Biochemist: How does a nanobody cover a surface where greasy side chains lie among charged ones, which are costly to take out of water? Our target is a DUF7668 domain-containing protein from Nocardia, possibly just one domain of it.

Target sequence: MKSNMPGYGQFPVKDELQRPVAGVWRPVLQSVVRALACGDYQLIGEIDSVEPISDTVAAHIRGNIDSYGATLVELPDQTWETSCTMWRGGQSWLALVDLWTAEEGRSDLCLEVDICETDVGFRFEIHMVYTP

Starting nanobody: QVQLVESGGGLVRTGGSLRLSCAASGSIPPGSFMKWYRQAPGLQREWIATIDNGGEPFYASSVEGRFTGSRENEETVYLYLNNLEPEDTAVYYCEVTDRRRRKIYWGQGTQVTVSS

Predicted starting complex, target first:
Amino acid sequence: MKSNMPGYGQFPVKDELQRPVAGVWRPVLQSVVRALACGDYQLIGEIDSVEPISDTVAAHIRGNIDSYGATLVELPDQTWETSCTMWRGGQSWLALVDLWTAEEGRSDLCLEVDICETDVGFRFEIHMVYTP
Amino acid sequence: QVQLVESGGGLVRTGGSLRLSCAASGSIPPGSFMKWYRQAPGLQREWIATIDNGGEPFYASSVEGRFTGSRENEETVYLYLNNLEPEDTAVYYCEVTDRRRRKIYWGQGTQVTVSS
Repeated sequence: MKSNMPGYGQFPVKDELQRPVAGVWRPVLQSVVRALACGDYQLIGEIDSVEPISDTVAAHIRGNIDSYGATLVELPDQTWETSCTMWRGGQSWLALVDLWTAEEGRSDLCLEVDICETDVGFRFEIHMVYTP
Repeated sequence: QVQLVESGGGLVRTGGSLRLSCAASGSIPPGSFMKWYRQAPGLQREWIATIDNGGEPFYASSVEGRFTGSRENEETVYLYLNNLEPEDTAVYYCEVTDRRRRKIYWGQGTQVTVSS
């Protein structure tokens, strides 16, 4: 969804509405999905601003992608047309990022990320990959 | 409309254990996962666990190995807090995300205080 309004799409919004994923978050989310698409479910390559992924979360992500049975790919720009963000109160948001596969294009898989504003930017915590 | 009520908080000594409960009133949307967060004084809310519809728990690194989540039924989940330390002192919240409608519901929280 394109917007010509200043500030739309680039920075997160604190309100009760469902919003697009903020532009400032997209490079980090793209890096996360690139790592997952390469089979790095624990983010061993480390991504700046992203919390370590626990063993149970990594196992959950691997299991859900494996049982889904398609090949995860890097996020195309089209994902931002359907992915969304919801403010949780305070300085945190939940981002729901639609994942893509080589076989389908847009898949039923969704990446769920908790994002928190800090003094120096944002911190990202990967919760799960799942099908709704 | 979903309402969430946490309970089971209290004062315990270091090394102690508690069981927290989260009960939903109203219809939980299909496909919803129930989550636990906590907020210590002066800090932002911290995600600690998710329990999926099948009852499988997933944990943040900070609590993995000490906390255990479980699901009793579609409306009730537990969080077992073991080997508690003063750093675990916080208000503990239950959260449900309706992924189809993309909406978040929060409980009011239950206080856990760990004394030395």

Structural biologist: It has to match both kinds of chemistry across strands, loops and a helical stretch. Every structure we discuss, and every gain, loss or tie, is computed rather than measured. Each candidate is compared with the reference, the best design so far. Numbering runs sequentially along each chain, without an antibody scheme.

Biochemist: What does R102K do in the binder's CDR3?

Structural biologist: Arg102 lies against target Gln18, Cys84 and Met86, and hydrogen-bonds to the Thr82 backbone and, through its own backbone, to Gln18. The predicted effect is neutral, so arginine stays. Lysine only touches Gln18, suggesting that the other contacts add little.

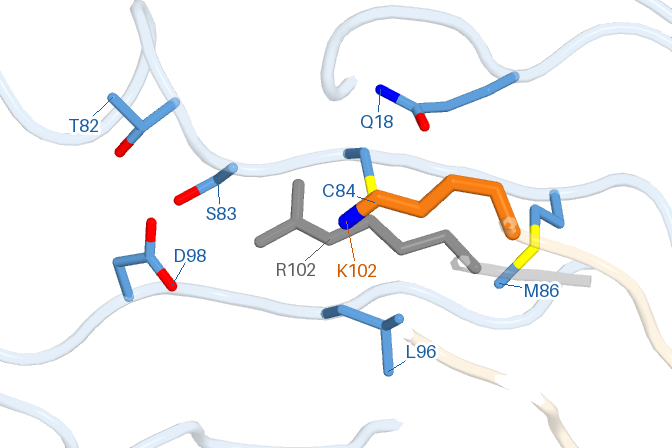
R102K beside target Gln18, Thr82, Cys84 and Met86, with the old side chain gray, the new one orange and target residues blue. Only one of the repeated predictions is pictured each time, with dashes for its possible hydrogen bonds; a bond that most other predictions lack is treated as absent in the text.

Biochemist: And N53R, in CDR2?

Structural biologist: Asn53 has no lasting contact with the target. The modelled interface improves, making this the reference. Arg53 hydrogen-bonds to the backbone of target Thr131, probably thanks to its longer reach, and binder Lys35 gains a hydrogen bond to target His127.

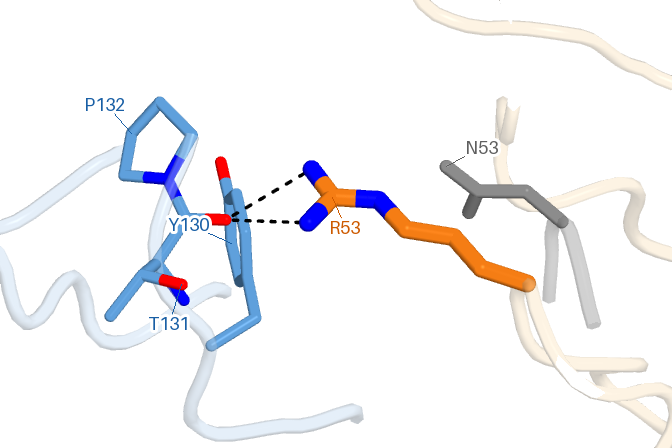
N53R near target Tyr130, Thr131 and Pro132.

Biochemist: What about F58L, in the same loop?

Structural biologist: Phe58 rests on target Met128 and on Thr56, Val57 and His60 of the helix. The candidate is superior by the score and is carried forward. Leu58 keeps only His60, while binder Thr50 regains contact with target Met128. A smaller side chain may let its neighbours settle more comfortably.

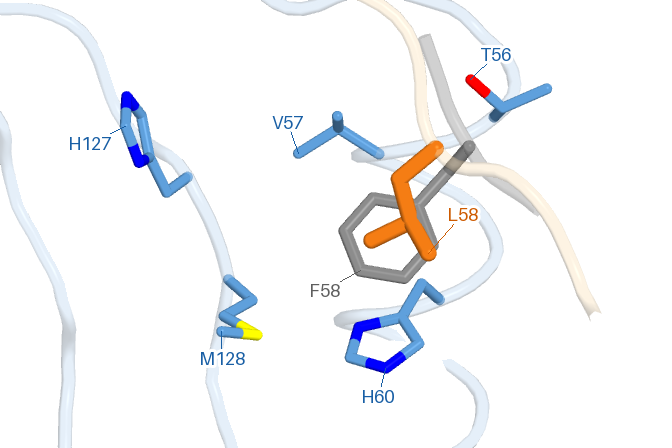
F58L with target Thr56, Val57, His60 and Met128.

Biochemist: How does T50V+R53Q fare?

Structural biologist: In CDR2, Thr50 sits against target Met128, and Arg53 now just grazes Thr131. The pair is predicted to impair binding severely. Val50 hardly reaches Met128, Gln53 finds no stable partner, and binder Tyr59 and Ser61 lose hydrogen bonds. The loop may shift, but either mutation could be responsible.

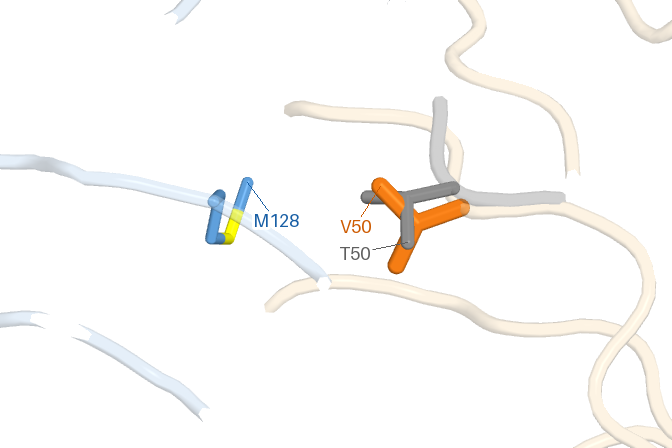
T50V beside target Met128.

Biochemist: And K35N+T50M?

Structural biologist: Lys35, in CDR1, forms a salt bridge with target Glu112 and a hydrogen bond with His127, though it lies near the like charge of Arg88. Thr50 touches target Met128. The modelled interface deteriorates sharply. Met50 preserves that contact, but Asn35 engages nothing consistently. Losing the salt bridge is a plausible cause, although the pair does not isolate it.

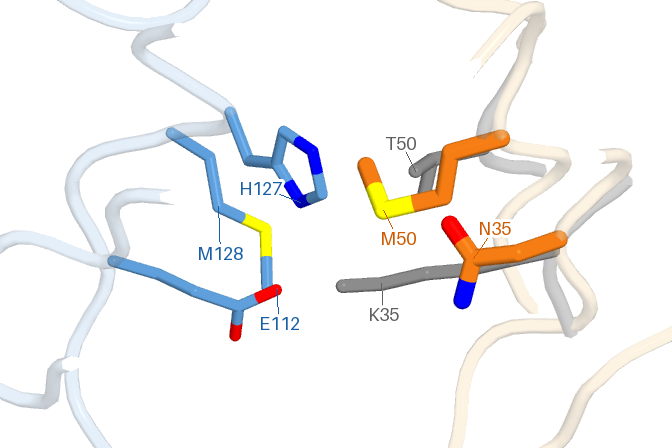
K35N+T50M with target Glu112, His127 and Met128.

Biochemist: What happens with K35N+L58N?

Structural biologist: Lys35 holds target Glu112 and His127, and Leu58 leans on His60. The predicted effect is strongly negative. No reliable binding arrangement emerges, so there are no new contacts to interpret. Both candidates containing Asn35 fare badly, which casts suspicion on it, but each carries a second mutation.

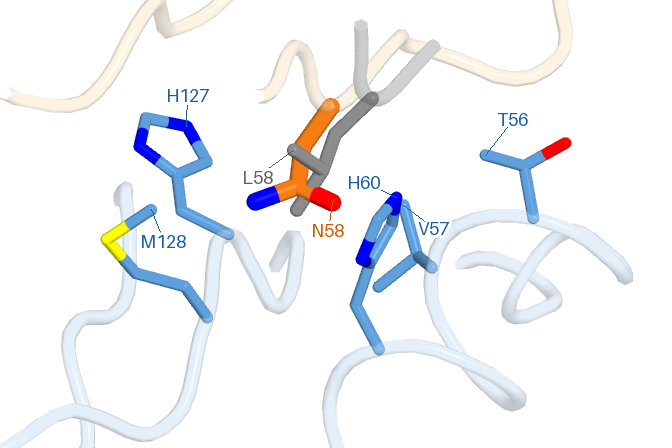
L58N near target Thr56, Val57 and His60.

Biochemist: What does L58Y do?

Structural biologist: It replaces the leucine touching target His60. This candidate is far inferior by the score. Tyr58 reaches target Thr56, Val57, His60 and Met128, yet binder Ser61 loses hydrogen bonds to the backbone of target Pro52 and Ser54. Since leucine also outranks phenylalanine, I infer that a bulky ring fits poorly here, despite touching more.

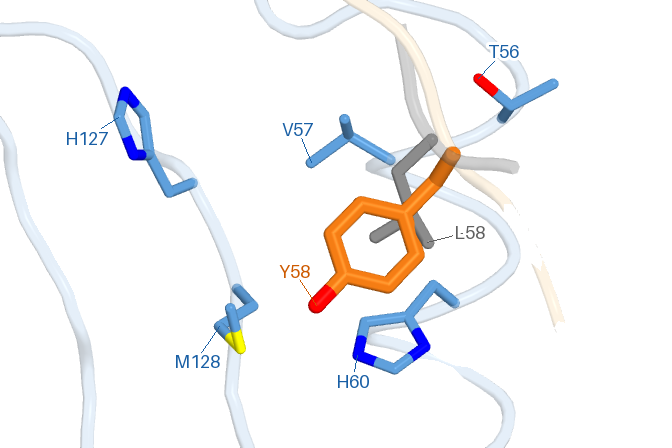
L58Y with target Thr56, Val57, His60 and Met128.

Biochemist: How about F33L+T97I?

Structural biologist: Phe33, in CDR1, covers target Met128 and Tyr130, while Thr97, in CDR3, brushes Met86 and Leu94. The modelled interface deteriorates. Ile97 settles against Leu94, but Leu33 loses Tyr130, and binder Tyr59 loses its hydrogen bond to target Thr56. The missing aromatic contact may matter, though the two effects cannot be separated.

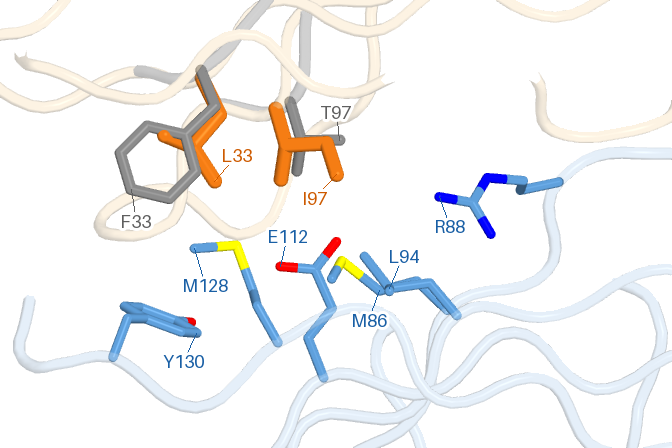
F33L+T97I with target Met86, Leu94, Met128 and Tyr130.

Biochemist: And Y59K, in CDR2?

Structural biologist: Tyr59 touches target Thr56, and its backbone hydrogen-bonds to Ser54 and Thr56. The mutation is predicted to improve binding and joins the reference. Lys59 keeps the same contacts, as backbone bonds need no particular side chain. Binder Ser61 trades a hydrogen bond for packing at target Ser54, which does not clearly explain the gain.

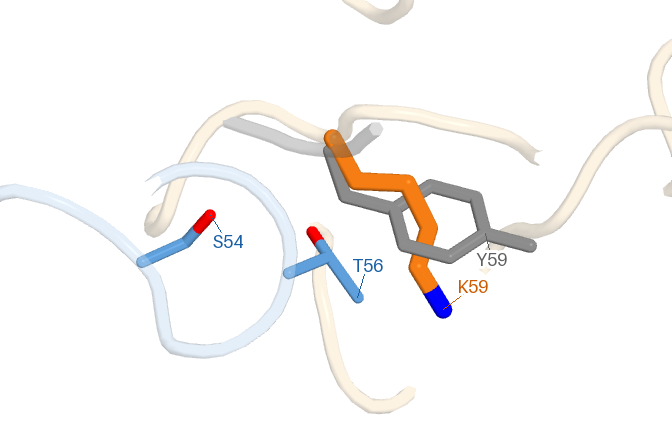
Y59K beside target Ser54 and Thr56.

Biochemist: What comes of G55D?

Structural biologist: Gly55, in CDR2, makes no persistent target contact. The predicted effect is negative. The aspartate makes none either, so direct contacts offer no explanation. The loop may need glycine's flexibility or tolerate added negative charge poorly.

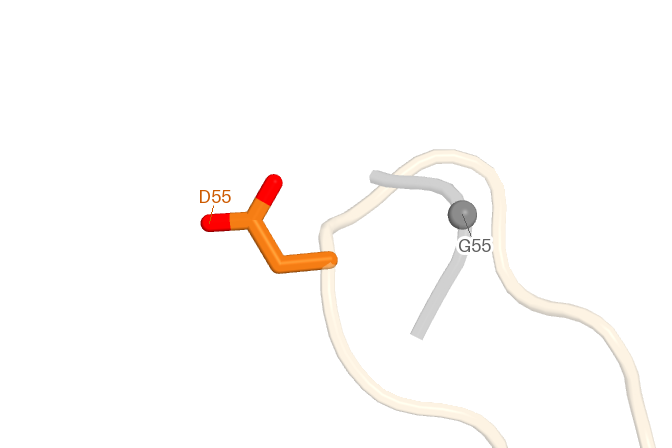
G55D, with the old binder laid onto the new pose and no target residue near enough to draw.

Biochemist: What about I104L, in CDR3?

Structural biologist: Ile104 lies against target Arg88. The candidate is inferior by the score. Leu104 touches both Arg88 and Met86, but binder Glu64 loses a hydrogen bond to target Thr56. Moving the side chain's branch point might alter how the whole binder sits.

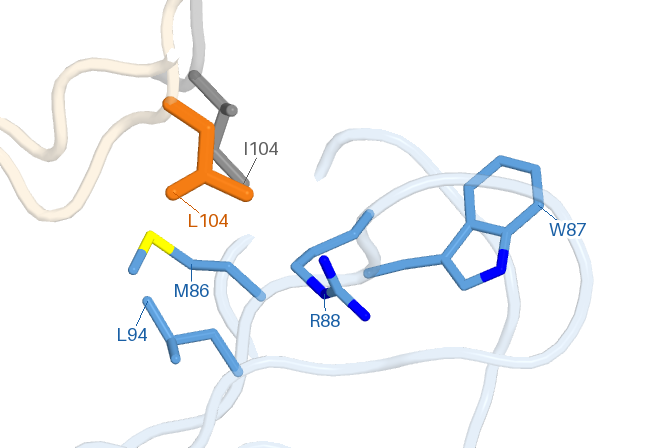
I104L near target Met86, Arg88 and Leu94.

Biochemist: And R53L?

Structural biologist: In this reference, Arg53 hydrogen-bonds to the backbone of target Thr131. The change is predicted to impair binding. Leu53 has no regular partner, and binder Phe33 loses target Tyr130. With asparagine also ranking below arginine, the position seems to favor a long hydrogen-bond donor, or perhaps a positive charge.

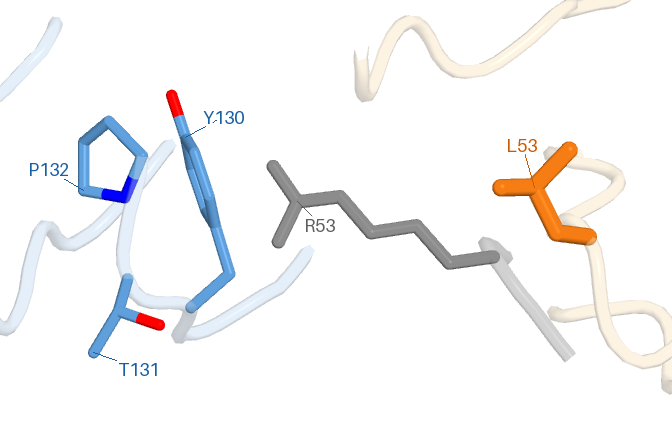
R53L with target Tyr130, Thr131 and Pro132.

Biochemist: How does T97V compare?

Structural biologist: Thr97 now rests against target Leu94. The two designs are about level by the score, and threonine stays. The similarly shaped valine keeps that contact, so the hydroxyl appears dispensable.

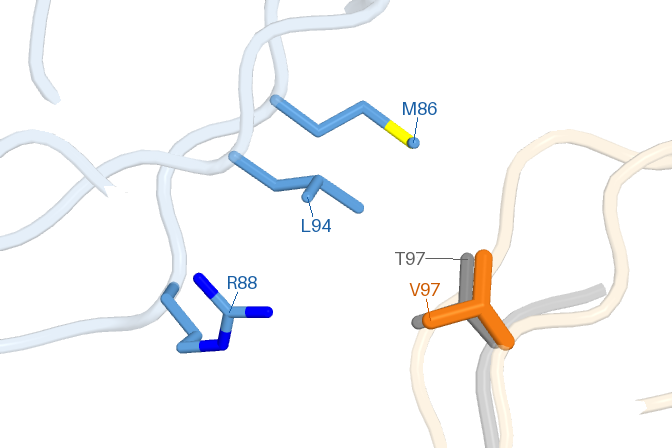
T97V near target Met86, Arg88 and Leu94.

Biochemist: What is the effect of F33Y?

Structural biologist: Phe33 lies across target Met128 and Tyr130. With the mutation, the modelled interface deteriorates. Tyr33 retains both contacts, although binder Glu64 loses a hydrogen bond to target Thr56. The cause is unclear, but the added hydroxyl may give up water without finding a partner.

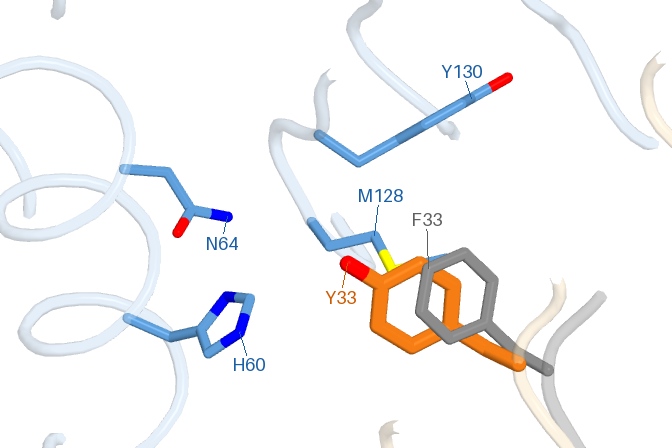
F33Y with target His60, Asn64, Met128 and Tyr130.

Biochemist: And D52E, in CDR2?

Structural biologist: Asp52 only skims target His60. The predicted effect is negative. The longer Glu52 hydrogen-bonds to His60, while binder Lys35 loses its bond to target His127. The new bond may come at the expense of a more useful arrangement.

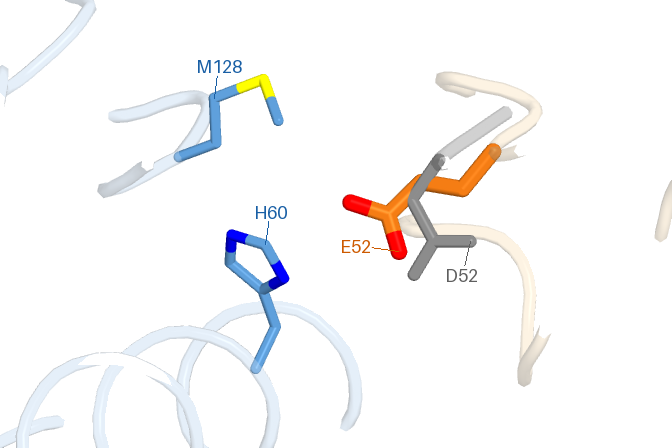
D52E beside target His60 and Met128.

Biochemist: What does D52L+R99L do?

Structural biologist: Asp52 has that glancing contact with target His60. Arg99, in CDR3, lies on target Leu96 and Tyr130, hydrogen-bonds to Tyr130 and forms a salt bridge with Glu112. The modelled interface improves, and both mutations enter the reference. Leu52 lightly touches target His60 and Met128, Leu99 keeps only Leu96, and binder Leu58 gains target Val57. Removing charges beside nonpolar surface may lower the cost of shedding water, while Lys35 still pairs with target Glu112. Neither mutation can be credited alone.

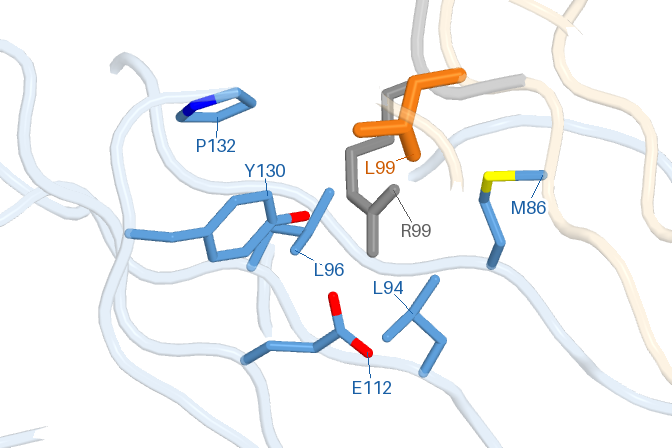
R99L with target Leu96, Glu112 and Tyr130.

Biochemist: How about F33N+I104L?

Structural biologist: Phe33 contacts target Met128 and Tyr130, and Ile104 contacts Met86 and Arg88. Together the mutations are predicted to impair binding greatly. Asn33 scarcely meets Met128, Leu104 keeps only Arg88, and binder Lys35 and Glu64 lose hydrogen bonds. A small polar residue probably covers this patch poorly, though I104L is also unfavorable by itself.

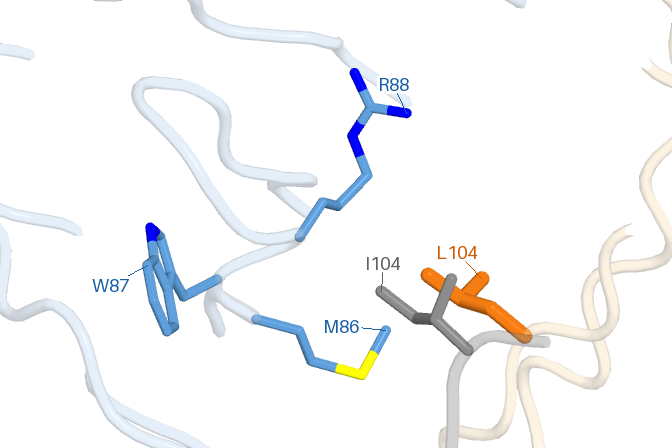
I104L beside target Met86, Trp87 and Arg88.

Biochemist: And E56I+I104L?

Structural biologist: Binder Glu56, in CDR2, grazes target Thr56, while Ile104 sits on target Met86 and Arg88. By the score, this candidate is markedly inferior. Ile56 just brushes target His60, and Leu104 exchanges Arg88 for Leu94. Binder Phe33, Lys35 and Trp47 lose target Met128, His127 and Glu125, respectively. That suggests a wider disturbance, in which the share of E56I is uncertain.

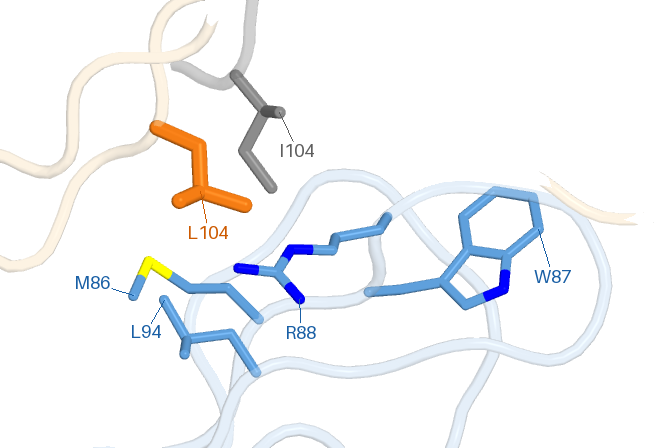
I104L with target Met86, Arg88 and Leu94.

Biochemist: Which design is best overall?

Structural biologist: The one carrying D52L+N53R+F58L+Y59K+R99L. It is far superior to the start by the score, and its interface is predicted with confidence.

Final sequence: QVQLVESGGGLVRTGGSLRLSCAASGSIPPGSFMKWYRQAPGLQREWIATILRGGEPLKASSVEGRFTGSRENEETVYLYLNNLEPEDTAVYYCEVTDLRRRKIYWGQGTQVTVSS

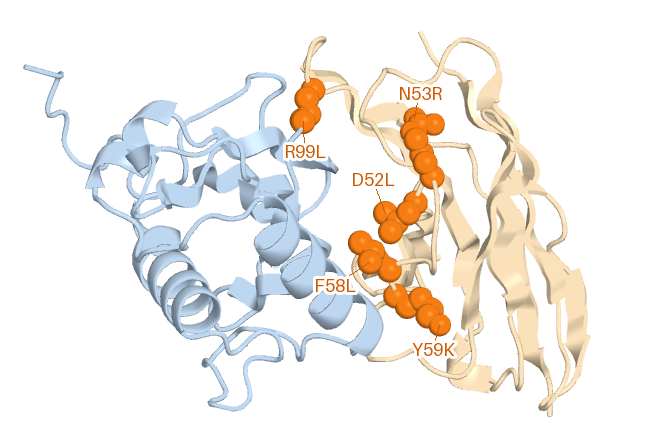
The final complex, with the target pale blue, the binder pale orange and side chains that differ from the start as orange spheres.

Biochemist: So what does this target want from a binder?

Structural biologist: The predictions favor nonpolar packing around a few well-placed polar groups. On the strands, that means Phe33 against target Met128 and Tyr130, Ile104 against Met86 and Arg88, and probably Lys35 reaching Glu112 and His127. At the helix, they favor a compact Leu58 against target Val57 and His60, with Lys59 offering its backbone to Ser54 and Thr56. Leucines at binder positions 52 and 99 are favored as a pair. So is arginine on its own at 53, although its hydrogen bond does not persist in the final model.

Other binder residues support the modelled interface without being tested by mutation. Tyr37, Glu95 and Trp106 surround target Arg88, Trp47 covers target Val57, Glu125 and His127, and Glu64 hydrogen-bonds to the helix.

Binder positions 97 and 102 tolerate the conservative changes tried. The predictions argue against aromatic rings at 58, aspartate at 55, glutamate at 52, leucine at 53 or 104, and the tested replacements of Phe33 or Lys35. They also discourage adding a local contact at the cost of hydrogen bonds elsewhere.